# A nanobody interface with ribosomal protein L35AE/L33A

## The target and its site

The target was ribosomal protein L35AE/L33A from Mucilaginibacter sp. E4BP6, possibly a single domain of it. Its site comprised a strand edge, a neighbouring helix face and adjoining loops. All structures and binding effects described here were computed, not measured.

Target sequence: MTVSLIISIPDKMLVYYTVNCFGNKRETKIYLPTAIISYEYRQVRKYIKGMRLKIYGRNGDSVTLREDMDGYRQGELDQIVAFIAELKP

Starting nanobody: QVQLVESGGGLVQAGGSLRLSCAASRSMFGNLIMGWYRQAPGKQRELVADITSGGTTNYADSVKGRFTIARDNAKNTAYLQMNSLKPEDTAVYYCNAALSYRVRLDLWGQGTQVTVSS

In silico complex, binder last:
Amino acid sequence: MTVSLIISIPDKMLVYYTVNCFGNKRETKIYLPTAIISYEYRQVRKYIKGMRLKIYGRNGDSVTLREDMDGYRQGELDQIVAFIAELKP
Amino acid sequence: QVQLVESGGGLVQAGGSLRLSCAASRSMFGNLIMGWYRQAPGKQRELVADITSGGTTNYADSVKGRFTIARDNAKNTAYLQMNSLKPEDTAVYYCNAALSYRVRLDLWGQGTQVTVSS
Repeated sequence: MTVSLIISIPDKMLVYYTVNCFGNKRETKIYLPTAIISYEYRQVRKYIKGMRLKIYGRNGDSVTLREDMDGYRQGELDQIVAFIAELKP
Repeated sequence: QVQLVESGGGLVQAGGSLRLSCAASRSMFGNLIMGWYRQAPGKQRELVADITSGGTTNYADSVKGRFTIARDNAKNTAYLQMNSLKPEDTAVYYCNAALSYRVRLDLWGQGTQVTVSS
């Protein structure tokens, strides 16, 4: 599975793009100024734990970025949260 | 809004030097990875060099030892010093910024032409 995460500055959109092993493509776009975010530490199991950033679009779409399962470092997640905060009114 | 502006391109003889600058319009860019890419006619855009906020550098094999990337965080400016230029370095050079290697910004400058004559 291939994952691409792009923040479009002109459109103020987060674009989350995946291609599974069958070649099927999924694109999730979230307009950041109106997005709702949850950023918290979670421990699901002894060795499955870390920061989790959930981004919810007004249209019902969502993206989850996890330190433990998706390989995002906390510093990366902190920067995304700060950047989103700058785009809100 | 956030903008990137490249400058410093031009025509130079082989063996010569040029210094490219990429100025950013926002002060938070001190926390970003700054990078230089190039695109020659008919080729895909390729990474030339990048530099993290902490100053760790990465170079394409084709430019190692000849090019040096640097940043001035106070001015939100990245520099690419290009020495020992070769005709194969001829391309449009673009500046780009990223939050991390995996979180890219769709933020590019207009590009600056570098032409190296033999």

Numbering runs sequentially along each chain rather than following an antibody scheme. On the target, the strand ran from Leu5 to Ser8, followed by Ile9 and Pro10. The helix presented Glu76, Gln79, Ile80, Ala82, Phe83, Glu86 and Leu87, and a loop supplied Asp70, Gly71 and Tyr72.

The nanobody's CDR3 loop initially lay along the strand and reached the helix, which CDR1 also touched. Every replacement was made in the nanobody, and each candidate was compared with the working design, the best obtained up to that point.

## CDR3 between strand and helix

Leucine in place of Ser100 was a probable improvement in binding. The serine had hydrogen-bonded to target Glu76, whereas leucine rested against both Glu76 and Ile80. The added nonpolar contact apparently outweighed that bond and another lost between binder Asn31 and target Gln79. Binder Leu105 also reached target Ile9. This candidate became the working design.

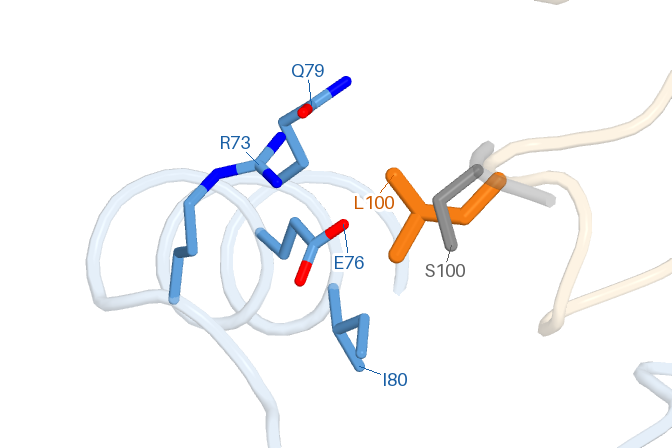
Leucine in place of Ser100 near target Glu76, Gln79 and Ile80, with the old side chain gray, the new one orange and target residues blue. Throughout, dashed lines are the polar contacts of just the one model drawn; only those that persist from model to model count as bonds in the text.

Methionine in place of Arg104 weakened the predicted interaction. Both residues made the same backbone hydrogen bonds with target Leu5 and Ile7, so the contacts did not explain the loss. Arginine was kept.

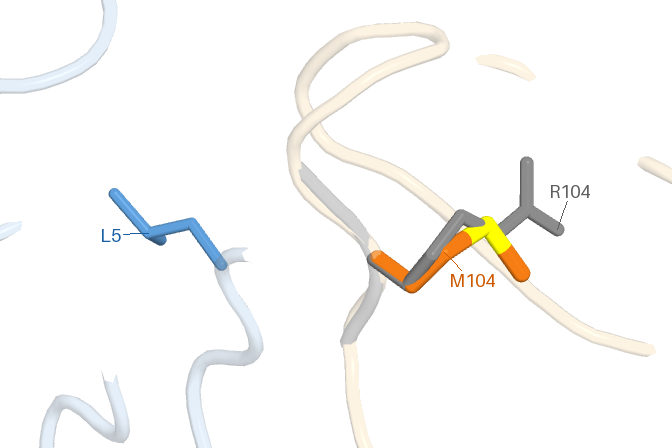
Methionine in place of Arg104, beside target Leu5.

For phenylalanine in place of Val103, predicted binding was far lower. Valine had nestled against target Leu5, Ile7 and Ile80, but the variant could not be placed reliably. The ring was probably too large for this hydrophobic niche, and valine stayed.

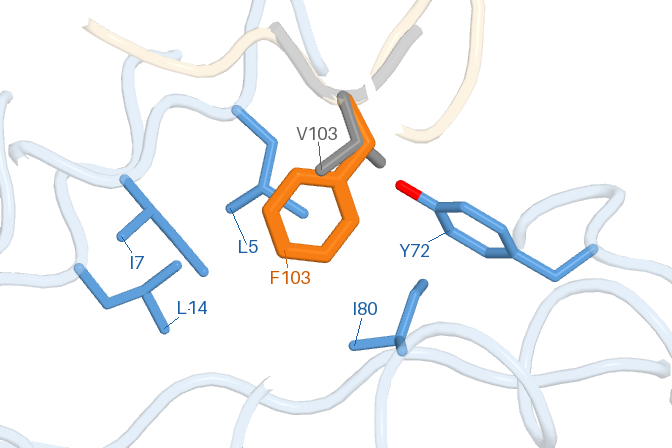
Phenylalanine in place of Val103, among target Leu5, Ile7 and Ile80.

## CDR1 and the loop before the helix

With isoleucine in place of Arg26, the complex was predicted to form about as readily. Neither side chain at this CDR1 position touched the target consistently, which fitted the neutral result. The replacement was not adopted.

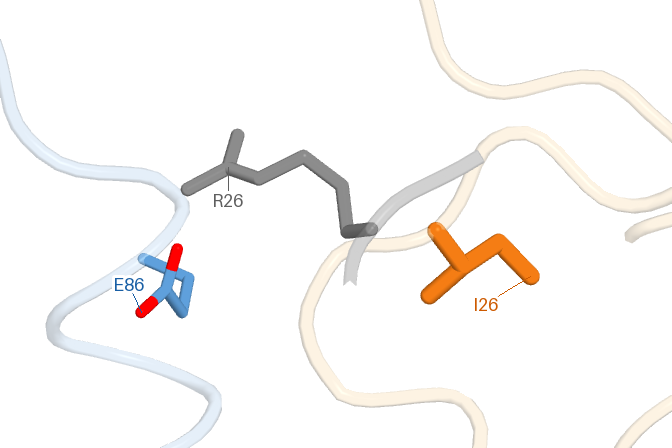
Isoleucine in place of Arg26, with target Glu86.

For the candidate with threonine in place of Arg26, isoleucine in place of Met28, tyrosine in place of Phe29 and tyrosine in place of Arg102, predicted binding strength shrank sharply. No dependable complex emerged, and the set was discarded. The three CDR1 residues had made little or no contact, whereas Arg102 had hydrogen-bonded to the backbone of target Asp70 and Gly71 and leaned on Tyr72. Its loss was a plausible cause, although not isolated here.

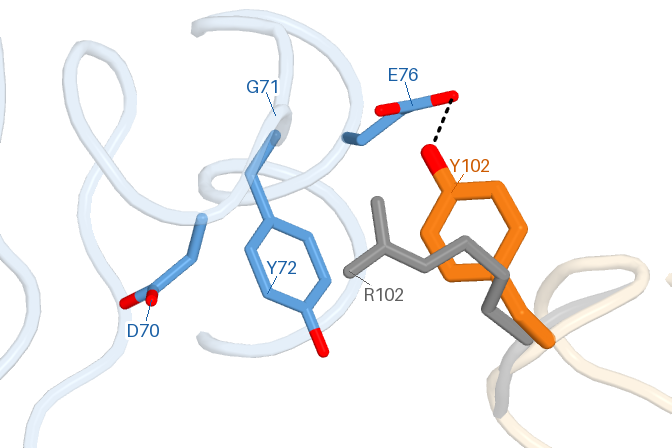
Tyrosine in place of Arg102, near target Asp70, Gly71, Tyr72 and Glu76.

Introducing glycine in place of Arg102 gave much looser predicted binding. The binding geometry became uncertain, and arginine was retained. Glycine has no side chain to reach the target loop and makes the backbone more flexible, either of which could have mattered.

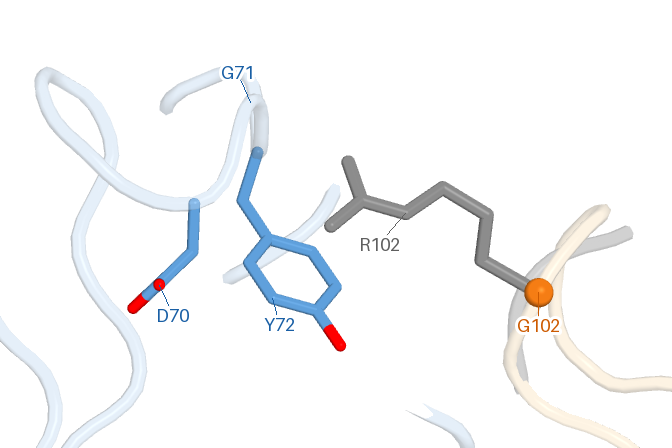
Glycine in place of Arg102, facing target Asp70, Gly71 and Tyr72.

## The strand pairing and the helix face

Leucine in place of Arg26, isoleucine in place of Leu99, isoleucine in place of Leu105 and leucine in place of Asp106 were together a probable improvement. Leu106 extended the backbone pairing from target Ile7 to Ile9. Ile99 added target Gln79 to its contacts with Ile80 and Phe83, and Leu26 grazed Phe83. Ile105 kept target Ile9 and Phe83 but, like binder Val103, lost Ile7.

CDR1 also engaged the helix more fully: Ser27 hydrogen-bonded to target Glu86, Met28 met Ala82, and Asn31 regained its bond to Gln79. No single replacement could be credited, and all four entered the working design.

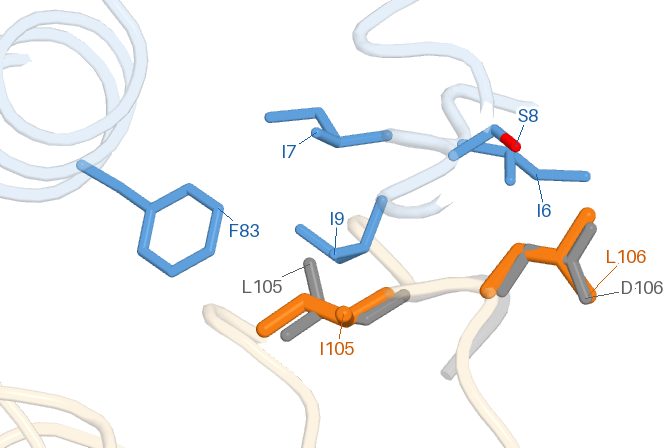
Leucine in place of Asp106 and isoleucine in place of Leu105, beside target Ile7, Ser8, Ile9 and Phe83.

Methionine in place of Arg104, tested in this new background, greatly weakened the predicted interaction. This time the model found no reliable arrangement. Arginine's backbone bonds again offered no explanation, though its charge or its effect on loop shape may have contributed. It was kept.

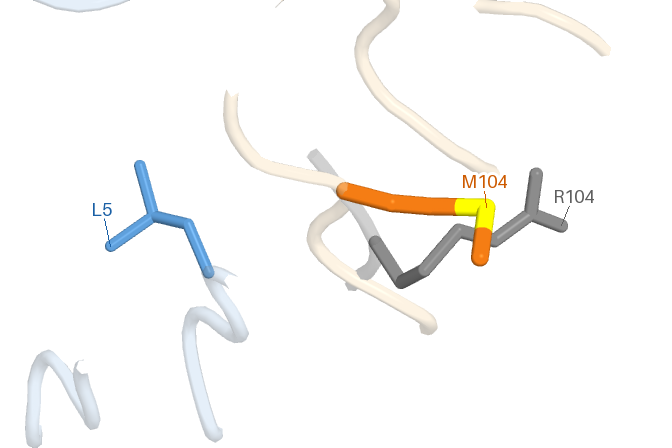
Methionine in place of Arg104 near target Leu5, laid onto the earlier design's pose.

For tryptophan in place of Ser27, predicted binding was far higher. Serine had offered a hydrogen bond to target Glu86. Tryptophan lay against target Ile9, Phe83, Glu86 and Leu87 and hydrogen-bonded to the Phe83 backbone, while binder Leu26 settled onto Phe83. The indole, a broad nonpolar ring system with an NH donor, seemed well suited to this patch. It joined the working design.

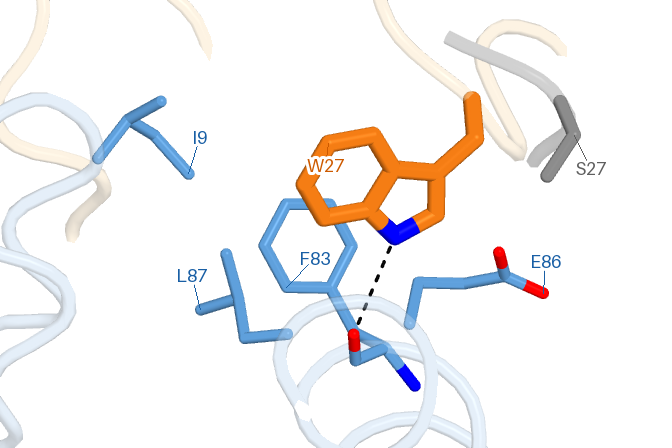
Tryptophan in place of Ser27, with target Ile9, Phe83, Glu86 and Leu87.

With serine in place of Arg104, the complex was predicted to form far less readily. Serine could in principle make the same backbone bonds, yet no credible binding mode resulted. As with methionine, this suggested a role for the arginine side chain that the contacts did not reveal, and arginine remained.

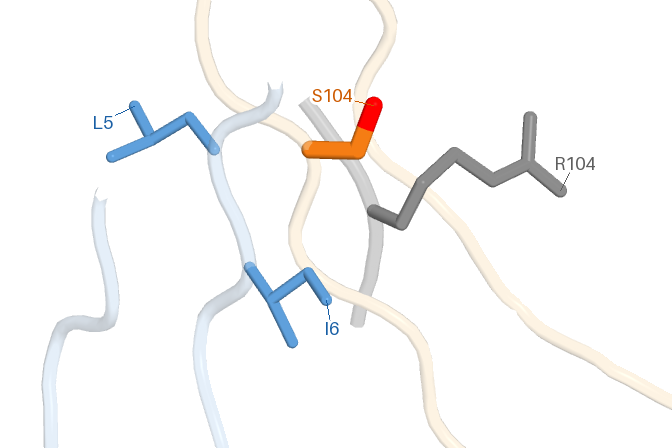
Serine in place of Arg104 near target Leu5 and Ile6, laid onto the earlier design's pose.

For the candidate with methionine in place of Leu26, tyrosine in place of Asn31, phenylalanine in place of Leu100 and asparagine in place of Arg102, predicted binding strength fell steeply. Its placement was uncertain, and it was dropped. Shortening residue 102 may have broken the link to the target loop, and a ring at 100 may have crowded target Tyr72, Glu76 and Ile80, but these effects were not separable.

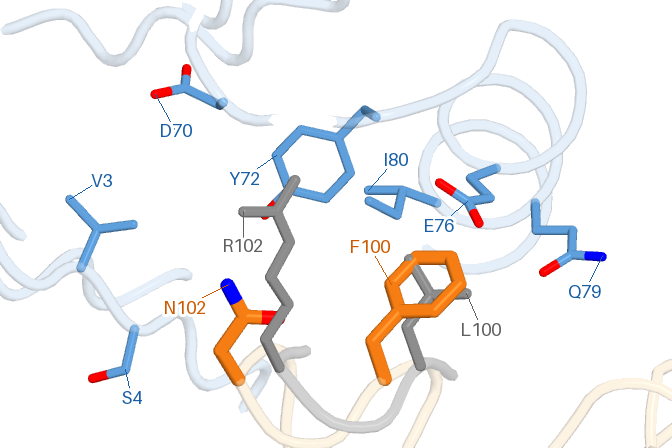
Phenylalanine in place of Leu100 and asparagine in place of Arg102, near target Asp70, Tyr72, Glu76 and Ile80.

Introducing proline in place of Leu106 gave much looser predicted binding, with no well-defined complex. Leucine had paired through its backbone with target Ile7 and Ile9 and touched Ser8. Proline lacks a backbone NH and restricts the chain, so it probably disrupted this pairing. Leucine stayed.

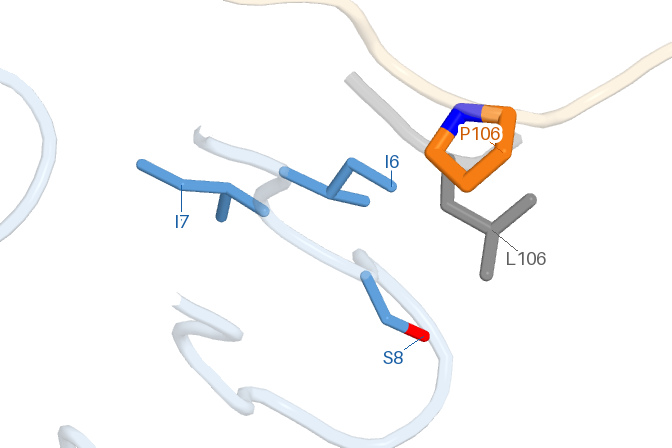
Proline in place of Leu106, alongside target Ile6, Ile7 and Ser8.

## Side chains around the helix and its flanks

Tyrosine in place of Trp27 was a probable impairment, and a large one. It kept contact with target Glu86 but lost Ile9, Phe83, Leu87 and the hydrogen bond. Being aromatic was evidently insufficient, perhaps because the patch suited the indole's particular shape and donor position. Tryptophan was retained.

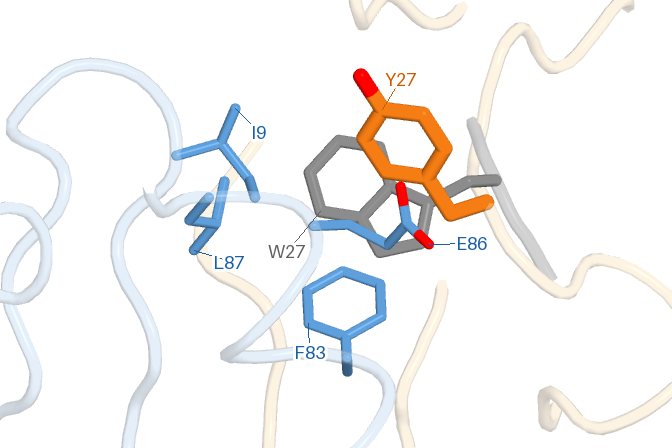
Tyrosine in place of Trp27, with target Ile9, Phe83, Glu86 and Leu87.

Histidine in place of Leu100 greatly weakened the predicted interaction and was rejected. Like the original serine, it hydrogen-bonded to target Glu76, but it gave up leucine's contacts with Tyr72 and Ile80. Binder Met28 gained target Gln79, while Trp27 lost Ile9 and Asn31 lost its bond to Gln79. Nonpolar packing again appeared more valuable here than a polar bond.

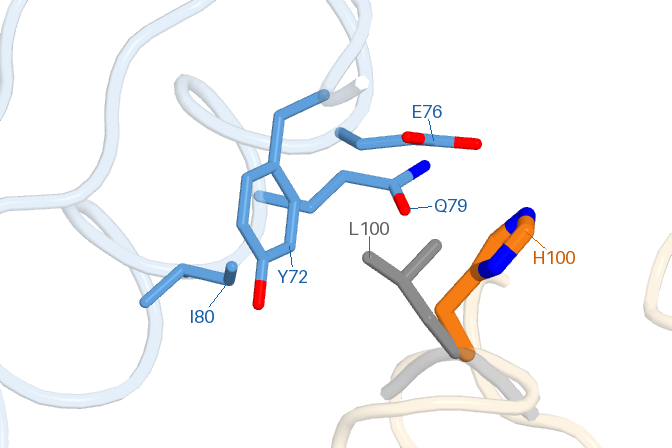
Histidine in place of Leu100, near target Tyr72, Glu76 and Ile80.

For serine in place of Asn31, valine in place of Ile99, phenylalanine in place of Arg102 and lysine in place of Arg104, predicted binding was far lower. The candidate could not be positioned with confidence and was set aside. Phenylalanine could not donate arginine's hydrogen bonds, and valine offered the helix less surface. Because they came together, the result did not establish whether lysine alone could serve at 104.

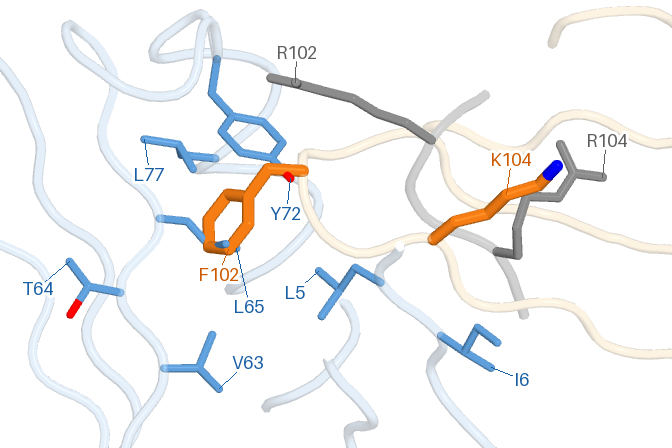
Phenylalanine in place of Arg102 and lysine in place of Arg104, laid onto the earlier design's pose with target Leu5, Ile6 and Tyr72.

With tyrosine in place of Ile105, the complex was predicted to form far less readily, and its geometry was unresolved. Isoleucine had sat against target Ile9 and Phe83, as leucine had before it. A larger, hydroxyl-bearing ring probably fitted that space poorly, and isoleucine was kept.

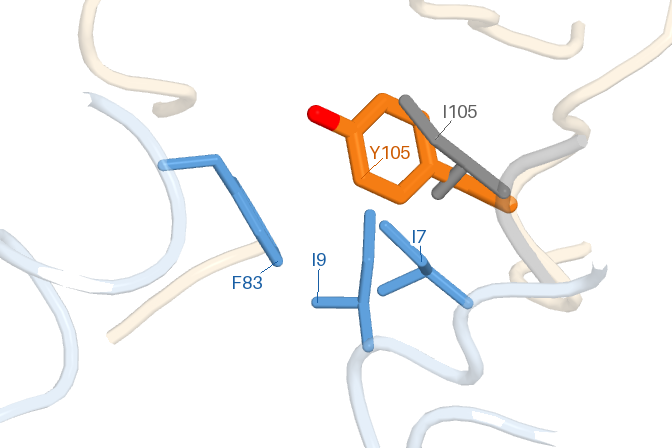
Tyrosine in place of Ile105, near target Ile7, Ile9 and Phe83.

For the candidate with isoleucine in place of Leu26, valine in place of Trp27, threonine in place of Asn31 and tryptophan in place of Leu106, predicted binding strength shrank. Thr31 and Trp106 preserved their predecessors' backbone bonds. Val27, however, contacted only target Glu86, including a backbone hydrogen bond. Ile26 merely brushed target Phe83 and Glu86, and binder Met28 lost Phe83. Thinner coverage of the helix was a likely cause, and the set was not adopted.

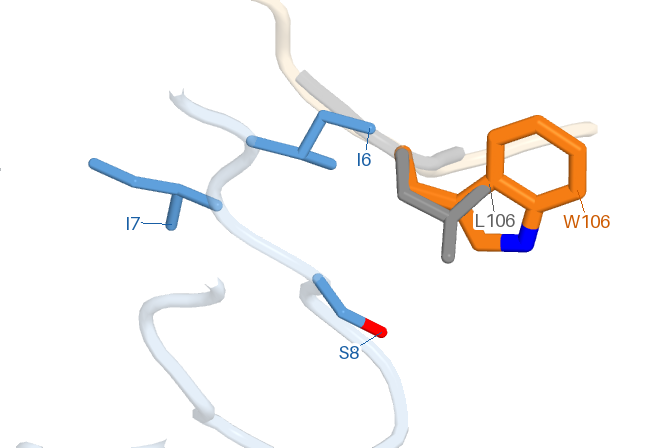
Tryptophan in place of Leu106, alongside target Ile6, Ile7 and Ser8.

Introducing threonine in place of Arg102 gave much looser predicted binding and no trustworthy arrangement. Threonine can hydrogen-bond, but was presumably too short to reach the backbone of target Asp70 and Gly71. Arginine was retained.

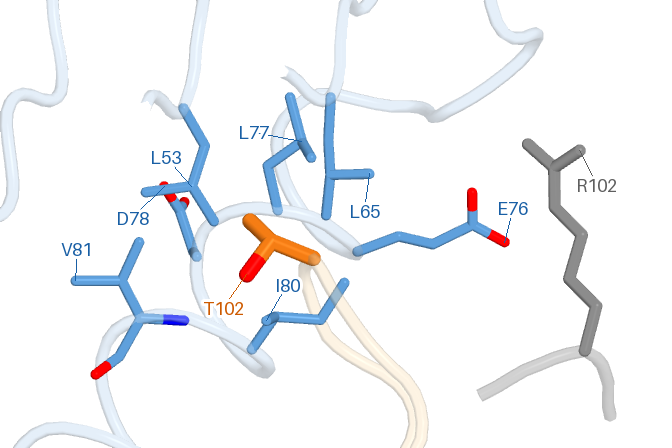
Threonine in place of Arg102 with target Glu76, Leu77 and Ile80, laid onto the earlier design's pose.

## The assembled interface

The best design overall carried Leu26, Trp27, Ile99, Leu100, Ile105 and Leu106. It was predicted to bind far better than the starting nanobody, through a confidently modelled interface.

Final sequence: QVQLVESGGGLVQAGGSLRLSCAASLWMFGNLIMGWYRQAPGKQRELVADITSGGTTNYADSVKGRFTIARDNAKNTAYLQMNSLKPEDTAVYYCNAAILYRVRILLWGQGTQVTVSS

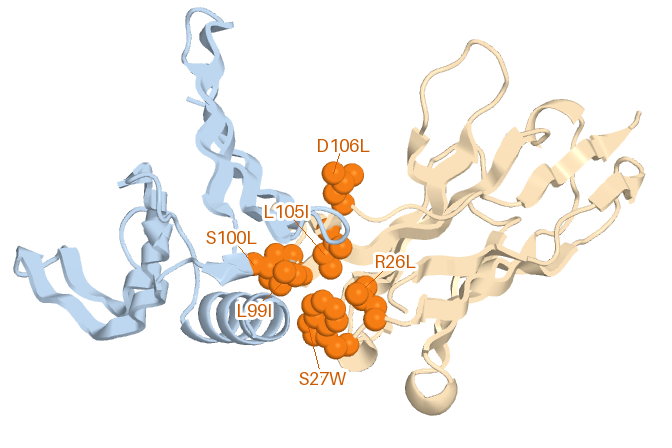
The final complex, with the target pale blue, the binder pale orange and side chains that differ from the start shown as orange spheres.

The predictions favored a binder that paired its backbone with the target strand through positions 104 and 106 and covered the adjacent hydrophobic surface. Aliphatic side chains suited 99, 100, 103 and 105, around target Leu5, Ile9, Ile80 and Phe83. Tryptophan at 27 bridged target Ile9 and the helix, with binder Leu26 and Met28 alongside. Arginine was preferred at 102, where it reached the target loop backbone, and at 104, for reasons that remained unclear.

The predictions argued against aromatic rings at 103 and 105, polar residues at 100, tyrosine at 27, proline at 106 and the removal of either CDR3 arginine.